Side-chain preferences of a nanobody designed against a RelE/ParE family toxin

The target was a bacterial toxin of the RelE/ParE family, part of a type II toxin-antitoxin system. The site spanned an arginine-rich helix, the neighboring strands and a nearby loop. All structures and changes in binding described here came from computation, and none was measured.

Target sequence: MMRVLWSRRAQRDVRRILEFLRDRNPLAAVAVAESLVAAGNALARMPMRYPERGDGYREMVVSRYHYIVRYELLADPDDKKRLAVGILSVWHPAQDRL

Starting nanobody sequence: QVQLVESGGGLVQAGGSLRLSCAASRRLESFEAVAWFRQAPGKEREFVAKIDIDDGSTTYGDSVKGRFTISRDNAEYLVYLQMDSLKPEDTAVYYCAARSAYNTYPDPNVLDYWGQGTQVTVSS

Predicted complex (target, then binder):
């Protein structure tokens, strides 16, 4: 299983999503944020199963909520012989279009 | 595995301009910040400019404020330093440096990656 690293940007994205939703429905907000963190951490297994986009990153759709998790594969900073998953950002296509 | 390569240095007369480039081996979103430093012979390394990759905000050292501009091209994995109104005091080796987006060290001024540097020489 690969190590999963969350960028400062991705951590802020999840926090902003939680804060946005918490103003509307606090119980749903927590459930969504936990699901996004769990989905991102699940990339420790078979991270190449999601499509590669240009520029060397990949996208996973969190299908229940339609969030997109952008991530990359990089050398593990603690063990250069191994790969790690780097979570770059989390966003929602409908919210960004509007 | 991350590489930063500076280019664009050279010899220029005082009052002139140069544009330095820093080419990264990974997309800029893999970094929290990219910065320029410089070191003149016999002096300590000096902060020049920084750009935060997430929000695009910029910070400049007092000696270059108003004369230098840091910018980026995300599509080409480039960070630029536009240097205008150059003075002989700007003569130095200029280094590109970056902080990993995944760095957890408490000190935000700790940079993870450094380039080899490019020489800028400003003649009077």
């Amino acid at each position: 299983m690969m190590r999963v690293l969350w960028s400062r940007r991705a951590q802020r994205d999840v926090r902003r999503i939680l804060e946005f939703l918490r103003d509307r429905n606090p119980l749903a907000a927590v459930a969504v944020a936990e699901s996004l963190v769990a989905a991102g951490n699940a990339l420790a297994r078979m991270p190449m199963r999601y499509p590669e986009r240009g520029d060397g990153y990949r996208e996973m759709v969190v299908s229940r909520y339609h969030y997109i998790v952008r991530y990359e594969l990089l050398a593990d900073p603690d063990d250069k012989k191994r790969l790690a998953v780097g979570i770059l950002s989390v966003w929602h296509p409908a919210q960004d279009r509007l | 595995q991350v590489q930063l390569v500076e280019s664009g240095g050279g010899l220029v007369q005082a009052g002139g301009s140069l544009r330095l480039s820093c080419a990264a081996s990974r997309r800029l979103e893999s970094f929290e910040a990219v910065a320029w430093f410089r070191q003149a012979p016999g002096k300590e390394r000096e902060f020049v400019a920084k750009i935060d990759i997430d929000d695009g905000s910029t910070t400049y050292g007092d000696s270059v404020k108003g004369r230098f501009t840091i910018s980026r091209d995300n599509a080409e994995y480039l960070v630029y330093l536009q240097m205008d109104s150059l003075k002989p005091e700007d003569t130095a080796v200029y280094y590109c440096a970056a902080r990993s987006a995944y760095n957890t060290y408490p000190d935000p001024n700790v940079l993870d990656y450094w380039g080899q540097g490019t020489q800028v020489t400003v003649s009077s």

The nanobody initially engaged the toxin mainly through its complementarity-determining loops (CDRs). CDR1 reached from the target's Asp55 to its Arg8, CDR2 faced the helix, and CDR3 laid a tyrosine against the strands. Each trial modified the running best, which at first was this starting design.

In the first trial, our model suggested that glutamate in place of Asp54 did not appreciably affect recognition of the target. This CDR2 aspartate had formed salt bridges with the target's Arg9 and Arg12. The longer glutamate kept the bridge to Arg12 and rested against Arg9, apparently an even exchange, and it was not retained.

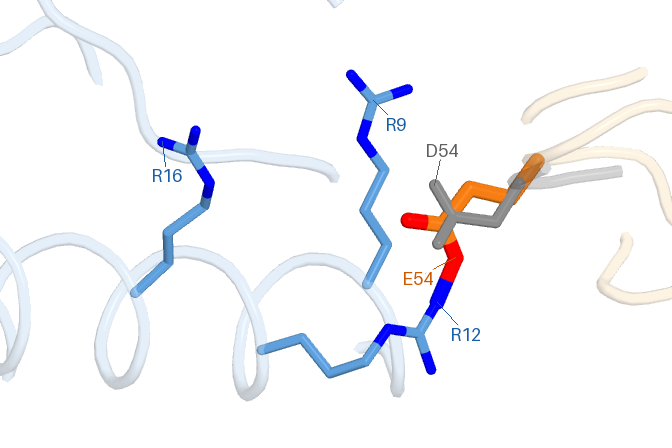
Glutamate in place of Asp54 near target Arg9, Arg12 and Arg16, with the old side chain gray, the new one orange and target residues blue. Each close-up shows one of several predicted models, with close polar atoms joined by dashes; only those that persist from model to model count as bonds in the text.

Methionine in place of Asp52 and serine in place of Tyr102 were evaluated together, and the prediction was strongly unfavorable. Asp52 had made no consistent contact, whereas Tyr102 had lain against target Leu5, Trp6, Ser7, Leu74 and Gly86 and hydrogen-bonded to Glu72. The variant could not be placed reliably. Loss of the aromatic ring was the likelier cause, although this trial did not separate the mutations.

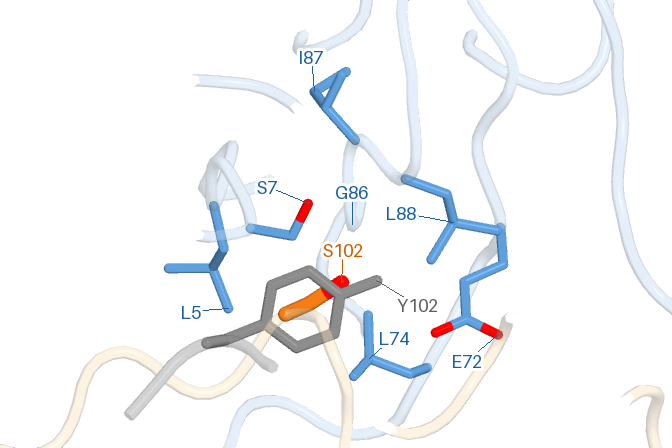
Serine in place of Tyr102, with target residues including Leu5, Ser7, Glu72 and Leu74.

Proline in place of Ser30, with glycine in place of Asp52, was modelled as a probable wash and was not kept. The serine's hydrogen bond to target Glu72 gave way to proline packing against Glu72 and Leu88, while position 52 remained unengaged. The binder's Glu29 gained a salt bridge to target Arg70 as its Arg26 left target Leu74, so gains and losses may have cancelled.

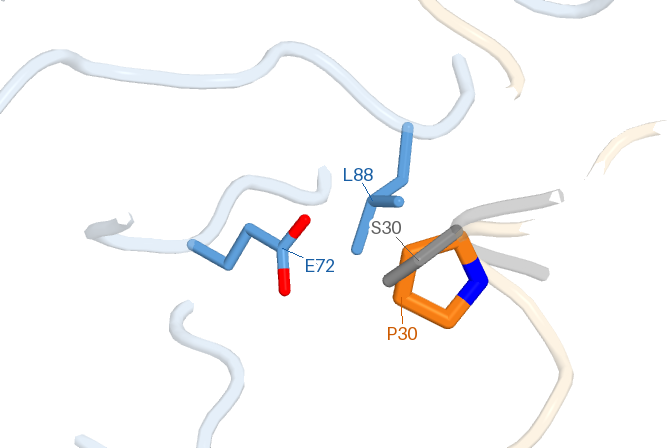
Proline in place of Ser30, beside target Glu72 and Leu88.

Glutamate in place of Asp54, combined with glycine in place of Ala101, was predicted to outperform the running best. Glu54 now bridged to target Arg16 as well as Arg9 and Arg12, despite lying near Asp13. Gly101 preserved the alanine's main-chain hydrogen bond with target Arg8. The binder's Asn103 gained a backbone hydrogen bond to that arginine, and its Glu32 switched salt-bridge partners from Arg8 to Arg12. Since Glu54 alone had been neutral, the glycine probably mattered, by itself or in concert with it. Both mutations were carried forward.

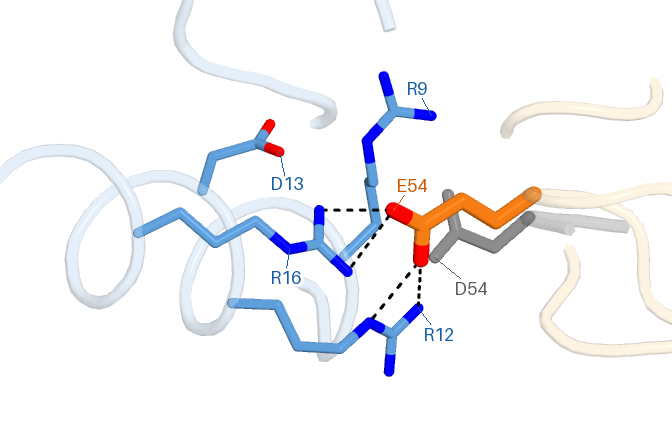
Glutamate in place of Asp54, with target Arg9, Arg12, Asp13 and Arg16.

With alanine in place of Glu54, the binder was expected to bind the target far less readily. Alanine only grazed target Arg9 and Arg12, and the salt bridges from this position disappeared. The binder's Glu32 also reverted from Arg12 to Arg8. The positively charged helix appeared to need an acidic partner here.

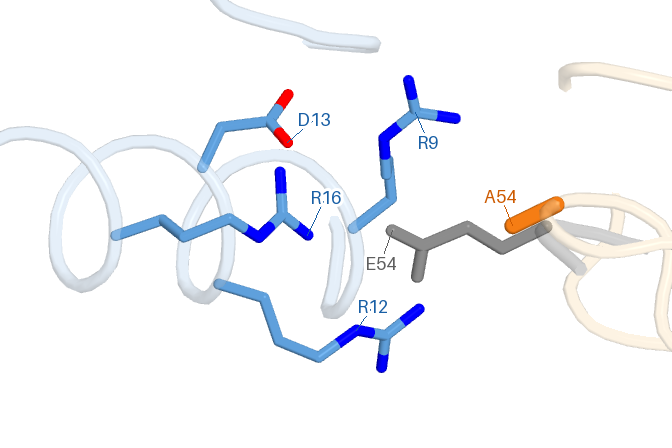
Alanine in place of Glu54, facing target Arg9, Arg12, Asp13 and Arg16.

Our model suggested that phenylalanine in place of Gly101 severely hindered recognition. Glycine had bonded backbone to backbone with target Arg8, and no dependable arrangement emerged for the variant. Such a close approach of main chains probably left little room for a ring.

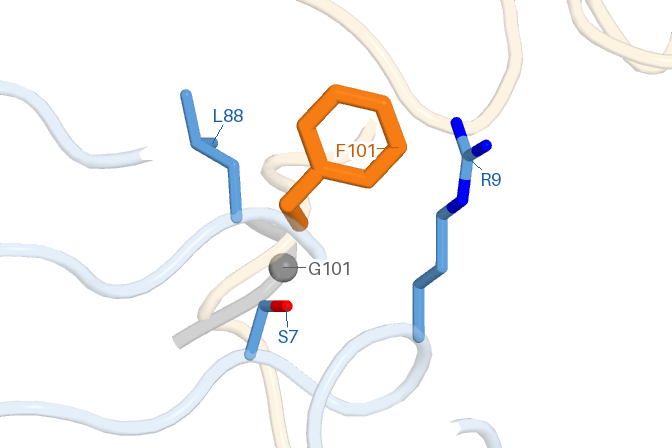
Phenylalanine in place of Gly101, near target Ser7, Arg9 and Leu88.

Aspartate in place of Ser100 was evaluated next, and the computed call was favorable. Neither residue touched the target consistently. The binder's Arg27 gained packing against target Leu88, while its Ser30 and Asn103 lost hydrogen bonds to target Glu72 and Arg8, respectively. These contacts did not explain the gain, although added negative charge may have suited the basic site. Asp100 joined the running best.

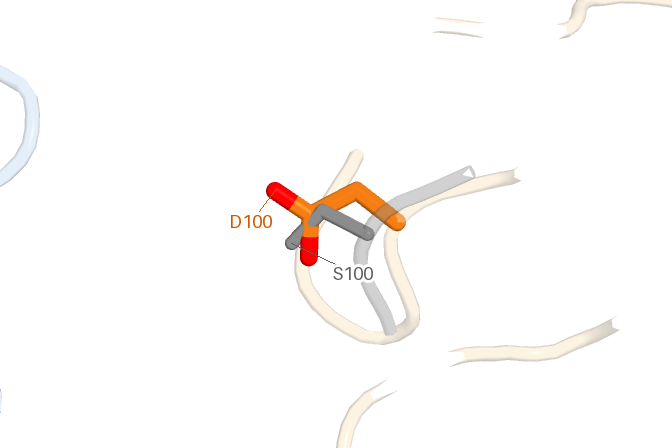
Aspartate in place of Ser100, with no target residue near enough to be drawn.

Aspartate in place of Arg99 was modelled as a probable improvement. The CDR3 arginine had held a positive charge close to target Arg8, and aspartate replaced that likely repulsion with a salt bridge. Hydrogen bonds also appeared from the backbones of the binder's Asp100 and Asn103 to Arg8, and from its Glu32 to the backbone of target Arg9. Asp99 was carried forward.

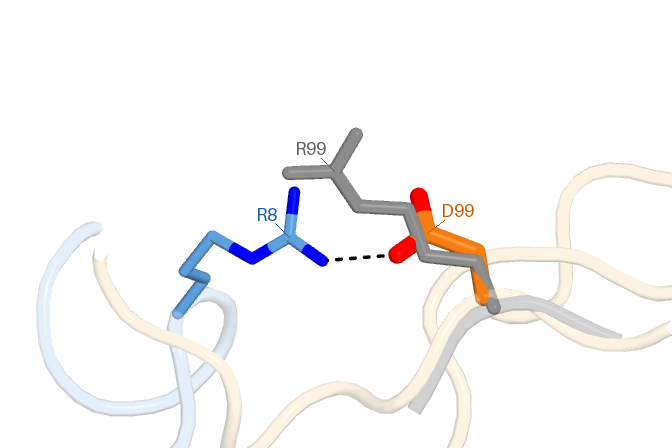
Aspartate in place of Arg99, beside target Arg8.

Tyrosine in place of Arg27 was predicted to underperform the running best. This CDR1 arginine had hydrogen-bonded to the backbone of target Asp55, lain along Tyr57, Glu72 and Leu88, and formed a salt bridge with Glu72. Tyrosine merely leaned on Asp55 and Tyr57, suggesting that a ring could not replace the arginine's reach and charge.

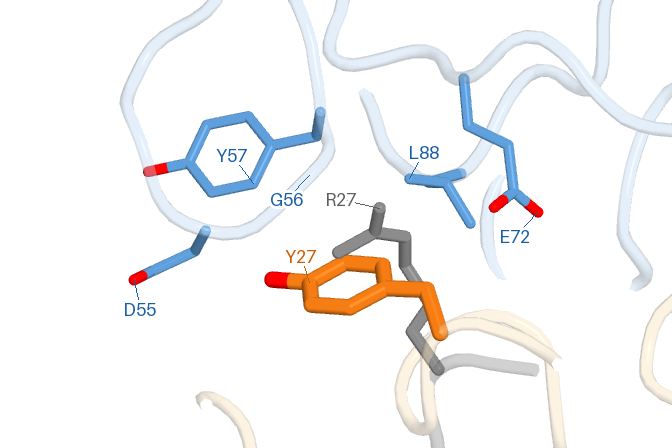
Tyrosine in place of Arg27, with target Asp55, Gly56, Tyr57, Glu72 and Leu88.

With aspartate in place of Glu32, the binder was expected to bind less readily. Both acids packed against target Arg8 and bridged to Arg12. Aspartate added a salt bridge to Arg8 but lacked the hydrogen bond to the Arg9 backbone. Since the charge was unchanged, the glutamate's extra length seemed to matter.

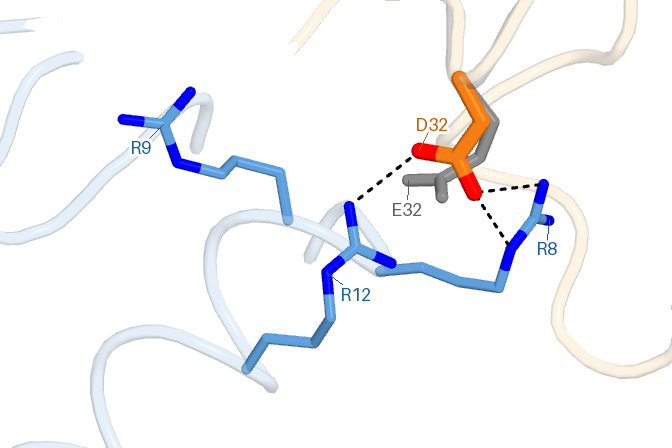
Aspartate in place of Glu32, near target Arg8, Arg9 and Arg12.

Our model suggested that arginine in place of Glu29, with tyrosine in place of Asn103, greatly hindered recognition. Glu29 had paired with target Arg70 and touched Leu88. The arginine instead paired with target Asp55 and met Tyr57, but sat near the like charge of Arg70. Tyr103 only brushed target Arg8, losing the backbone hydrogen bond. The binder shifted, and its Arg27 lost the salt bridge to target Glu72. Either mutation could have been responsible.

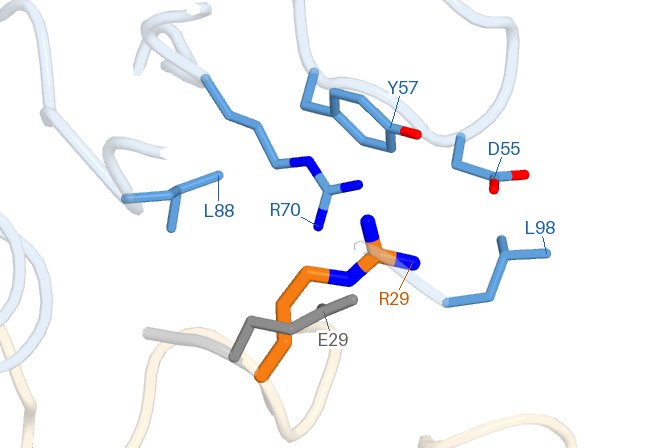
Arginine in place of Glu29, with target residues including Asp55, Tyr57, Arg70 and Leu88.

Serine in place of Glu32 and tyrosine in place of Asp100 were evaluated jointly, and the prediction was strongly unfavorable. Glu32 had engaged target Arg8, Arg9 and Arg12, and the Asp100 backbone had bonded to Arg8. No reliable complex was obtained. Removing acids near the basic helix was a plausible cause, but their separate contributions were unresolved.

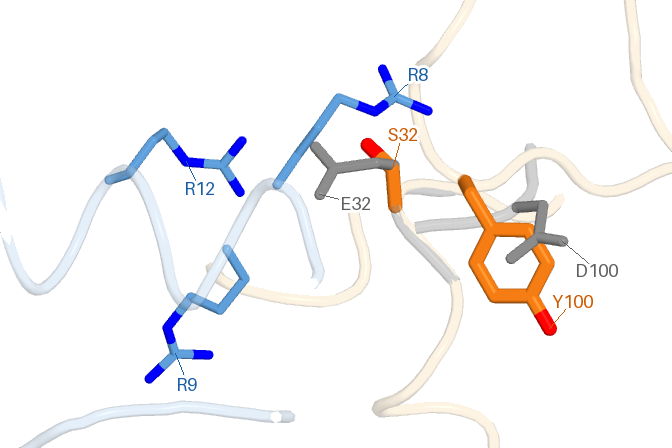
Serine in place of Glu32 and tyrosine in place of Asp100, laid onto the earlier design's pose beside target Arg8, Arg9 and Arg12.

Leucine in place of Asp100, with aspartate in place of Gly101, was modelled as a probable impairment, and a large one. Both original residues had hydrogen-bonded to target Arg8 through their backbones, and the variant's position on the target was uncertain. Net charge was preserved, so the placement of the acid or the loss of glycine may have been decisive.

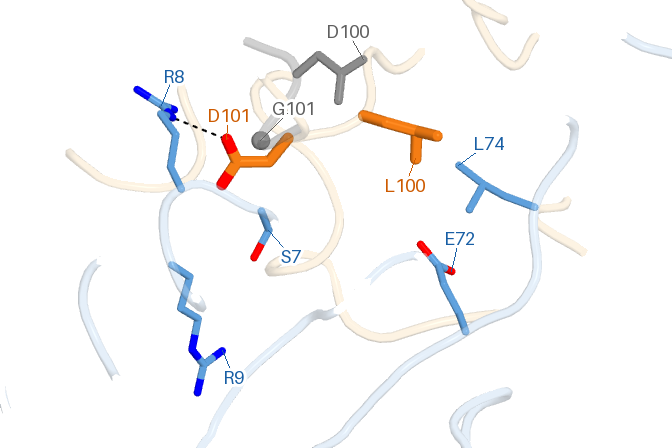
Leucine in place of Asp100 and aspartate in place of Gly101, with target Ser7, Arg8, Arg9, Glu72 and Leu74.

Tyrosine in place of Glu32 was predicted to fall far below the running best. It still lay against target Arg8, but offered Arg12 a hydrogen bond instead of a salt bridge and lost the bond to the Arg9 backbone. The binder's Arg27 also left target Leu88, and its Glu29 no longer bridged to target Arg70. The bulky, neutral ring may thus have disturbed CDR1 more widely.

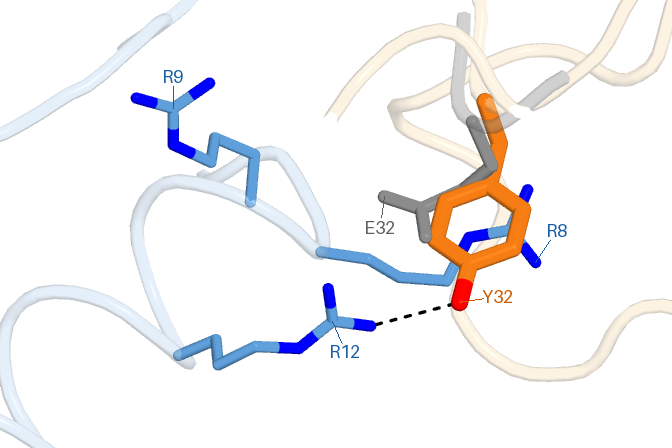
Tyrosine in place of Glu32, facing target Arg8, Arg9 and Arg12.

With proline in place of Asn103, the binder was expected to bind much less readily. The backbone hydrogen bond to target Arg8 gave way to glancing contact with Trp6 and Gln11. Although the binder's Tyr102 gained contact with Trp6, its Pro106 left Arg8, and its Glu29 and Glu32 lost polar interactions. Proline lacks an amide hydrogen and restricts the backbone, and either property could have unsettled the loop.

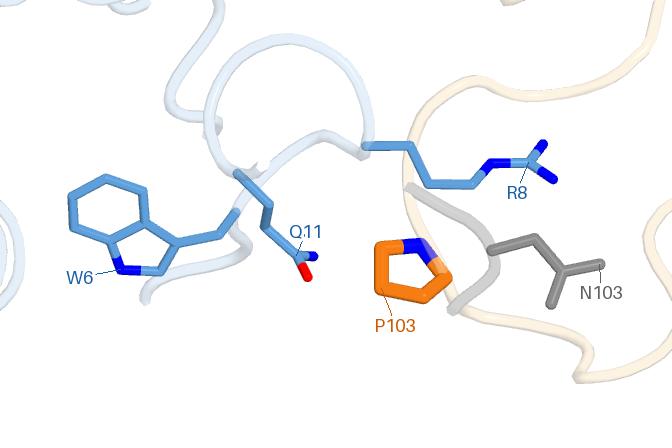
Proline in place of Asn103, near target Trp6, Arg8 and Gln11.

Our model suggested that alanine in place of Tyr102 severely hindered recognition. The tyrosine had covered target Leu5, Ser7, Leu74 and Gly86 while hydrogen-bonding to Glu72, and without it no trustworthy binding mode was found. A methyl group presumably could fill neither role, which supported the earlier interpretation of serine at this position.

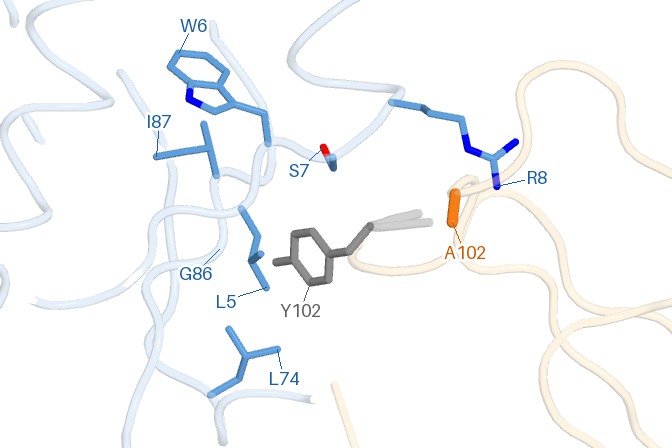
Alanine in place of Tyr102, laid onto the earlier design's pose, with target residues including Leu5, Ser7, Leu74 and Gly86.

Histidine in place of Arg27 and leucine in place of Gly101 were evaluated together, and the computed call was strongly unfavorable. Histidine scarcely reached target Tyr57 and Glu72, giving up the arginine's salt bridge and hydrogen bond. Leucine kept the main-chain bond with target Arg8 and added packing against Ser7 and Arg9, but the binder's Glu32 and Glu54 lost their polar links to Arg9. Both mutations may have contributed.

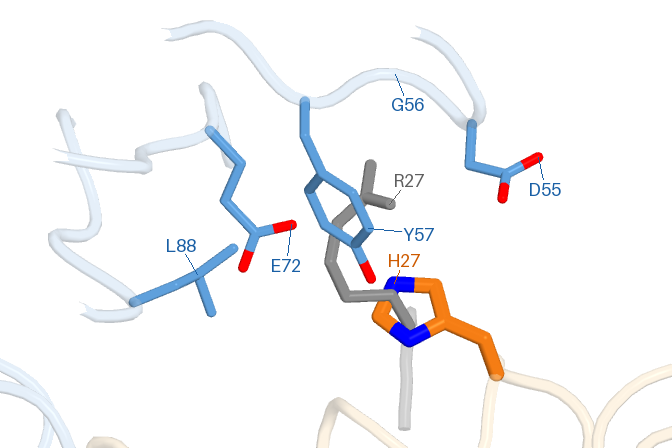
Histidine in place of Arg27, with target Asp55, Gly56, Tyr57, Glu72 and Leu88.

The best design overall came from the eighth trial and carried glutamate in place of Asp54, aspartate in place of both Arg99 and Ser100, and glycine in place of Ala101. It was predicted to be far better than the start, and its interface was modelled with confidence.

Final nanobody sequence: QVQLVESGGGLVQAGGSLRLSCAASRRLESFEAVAWFRQAPGKEREFVAKIDIEDGSTTYGDSVKGRFTISRDNAEYLVYLQMDSLKPEDTAVYYCAADDGYNTYPDPNVLDYWGQGTQVTVSS

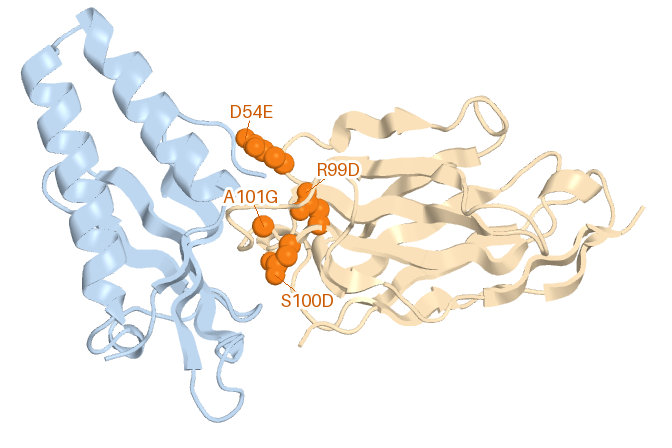
The whole final complex, with the target pale blue, the binder pale orange and side chains that differ from the start as orange spheres.

Taken together, the predictions favored a binder that met the target's Arg8, Arg9, Arg12 and Arg16 with acids: glutamate at positions 32 and 54 and aspartate at 99, supported by aspartate at 100. They favored glycine at 101 and asparagine at 103, where the CDR3 backbone bonded to target Arg8, and tyrosine at 102 against the strands. The preference for negative charge was local, since the binder's Arg27 suited target Glu72 while its Glu29 paired with target Arg70. Binder positions 30 and 52 tolerated proline and glycine together. The predictions argued against a positive charge at 99, bulk at 101, a small residue at 102 or proline at 103, and against replacing Arg27, shortening Glu32 or removing the acid at 32 or 54.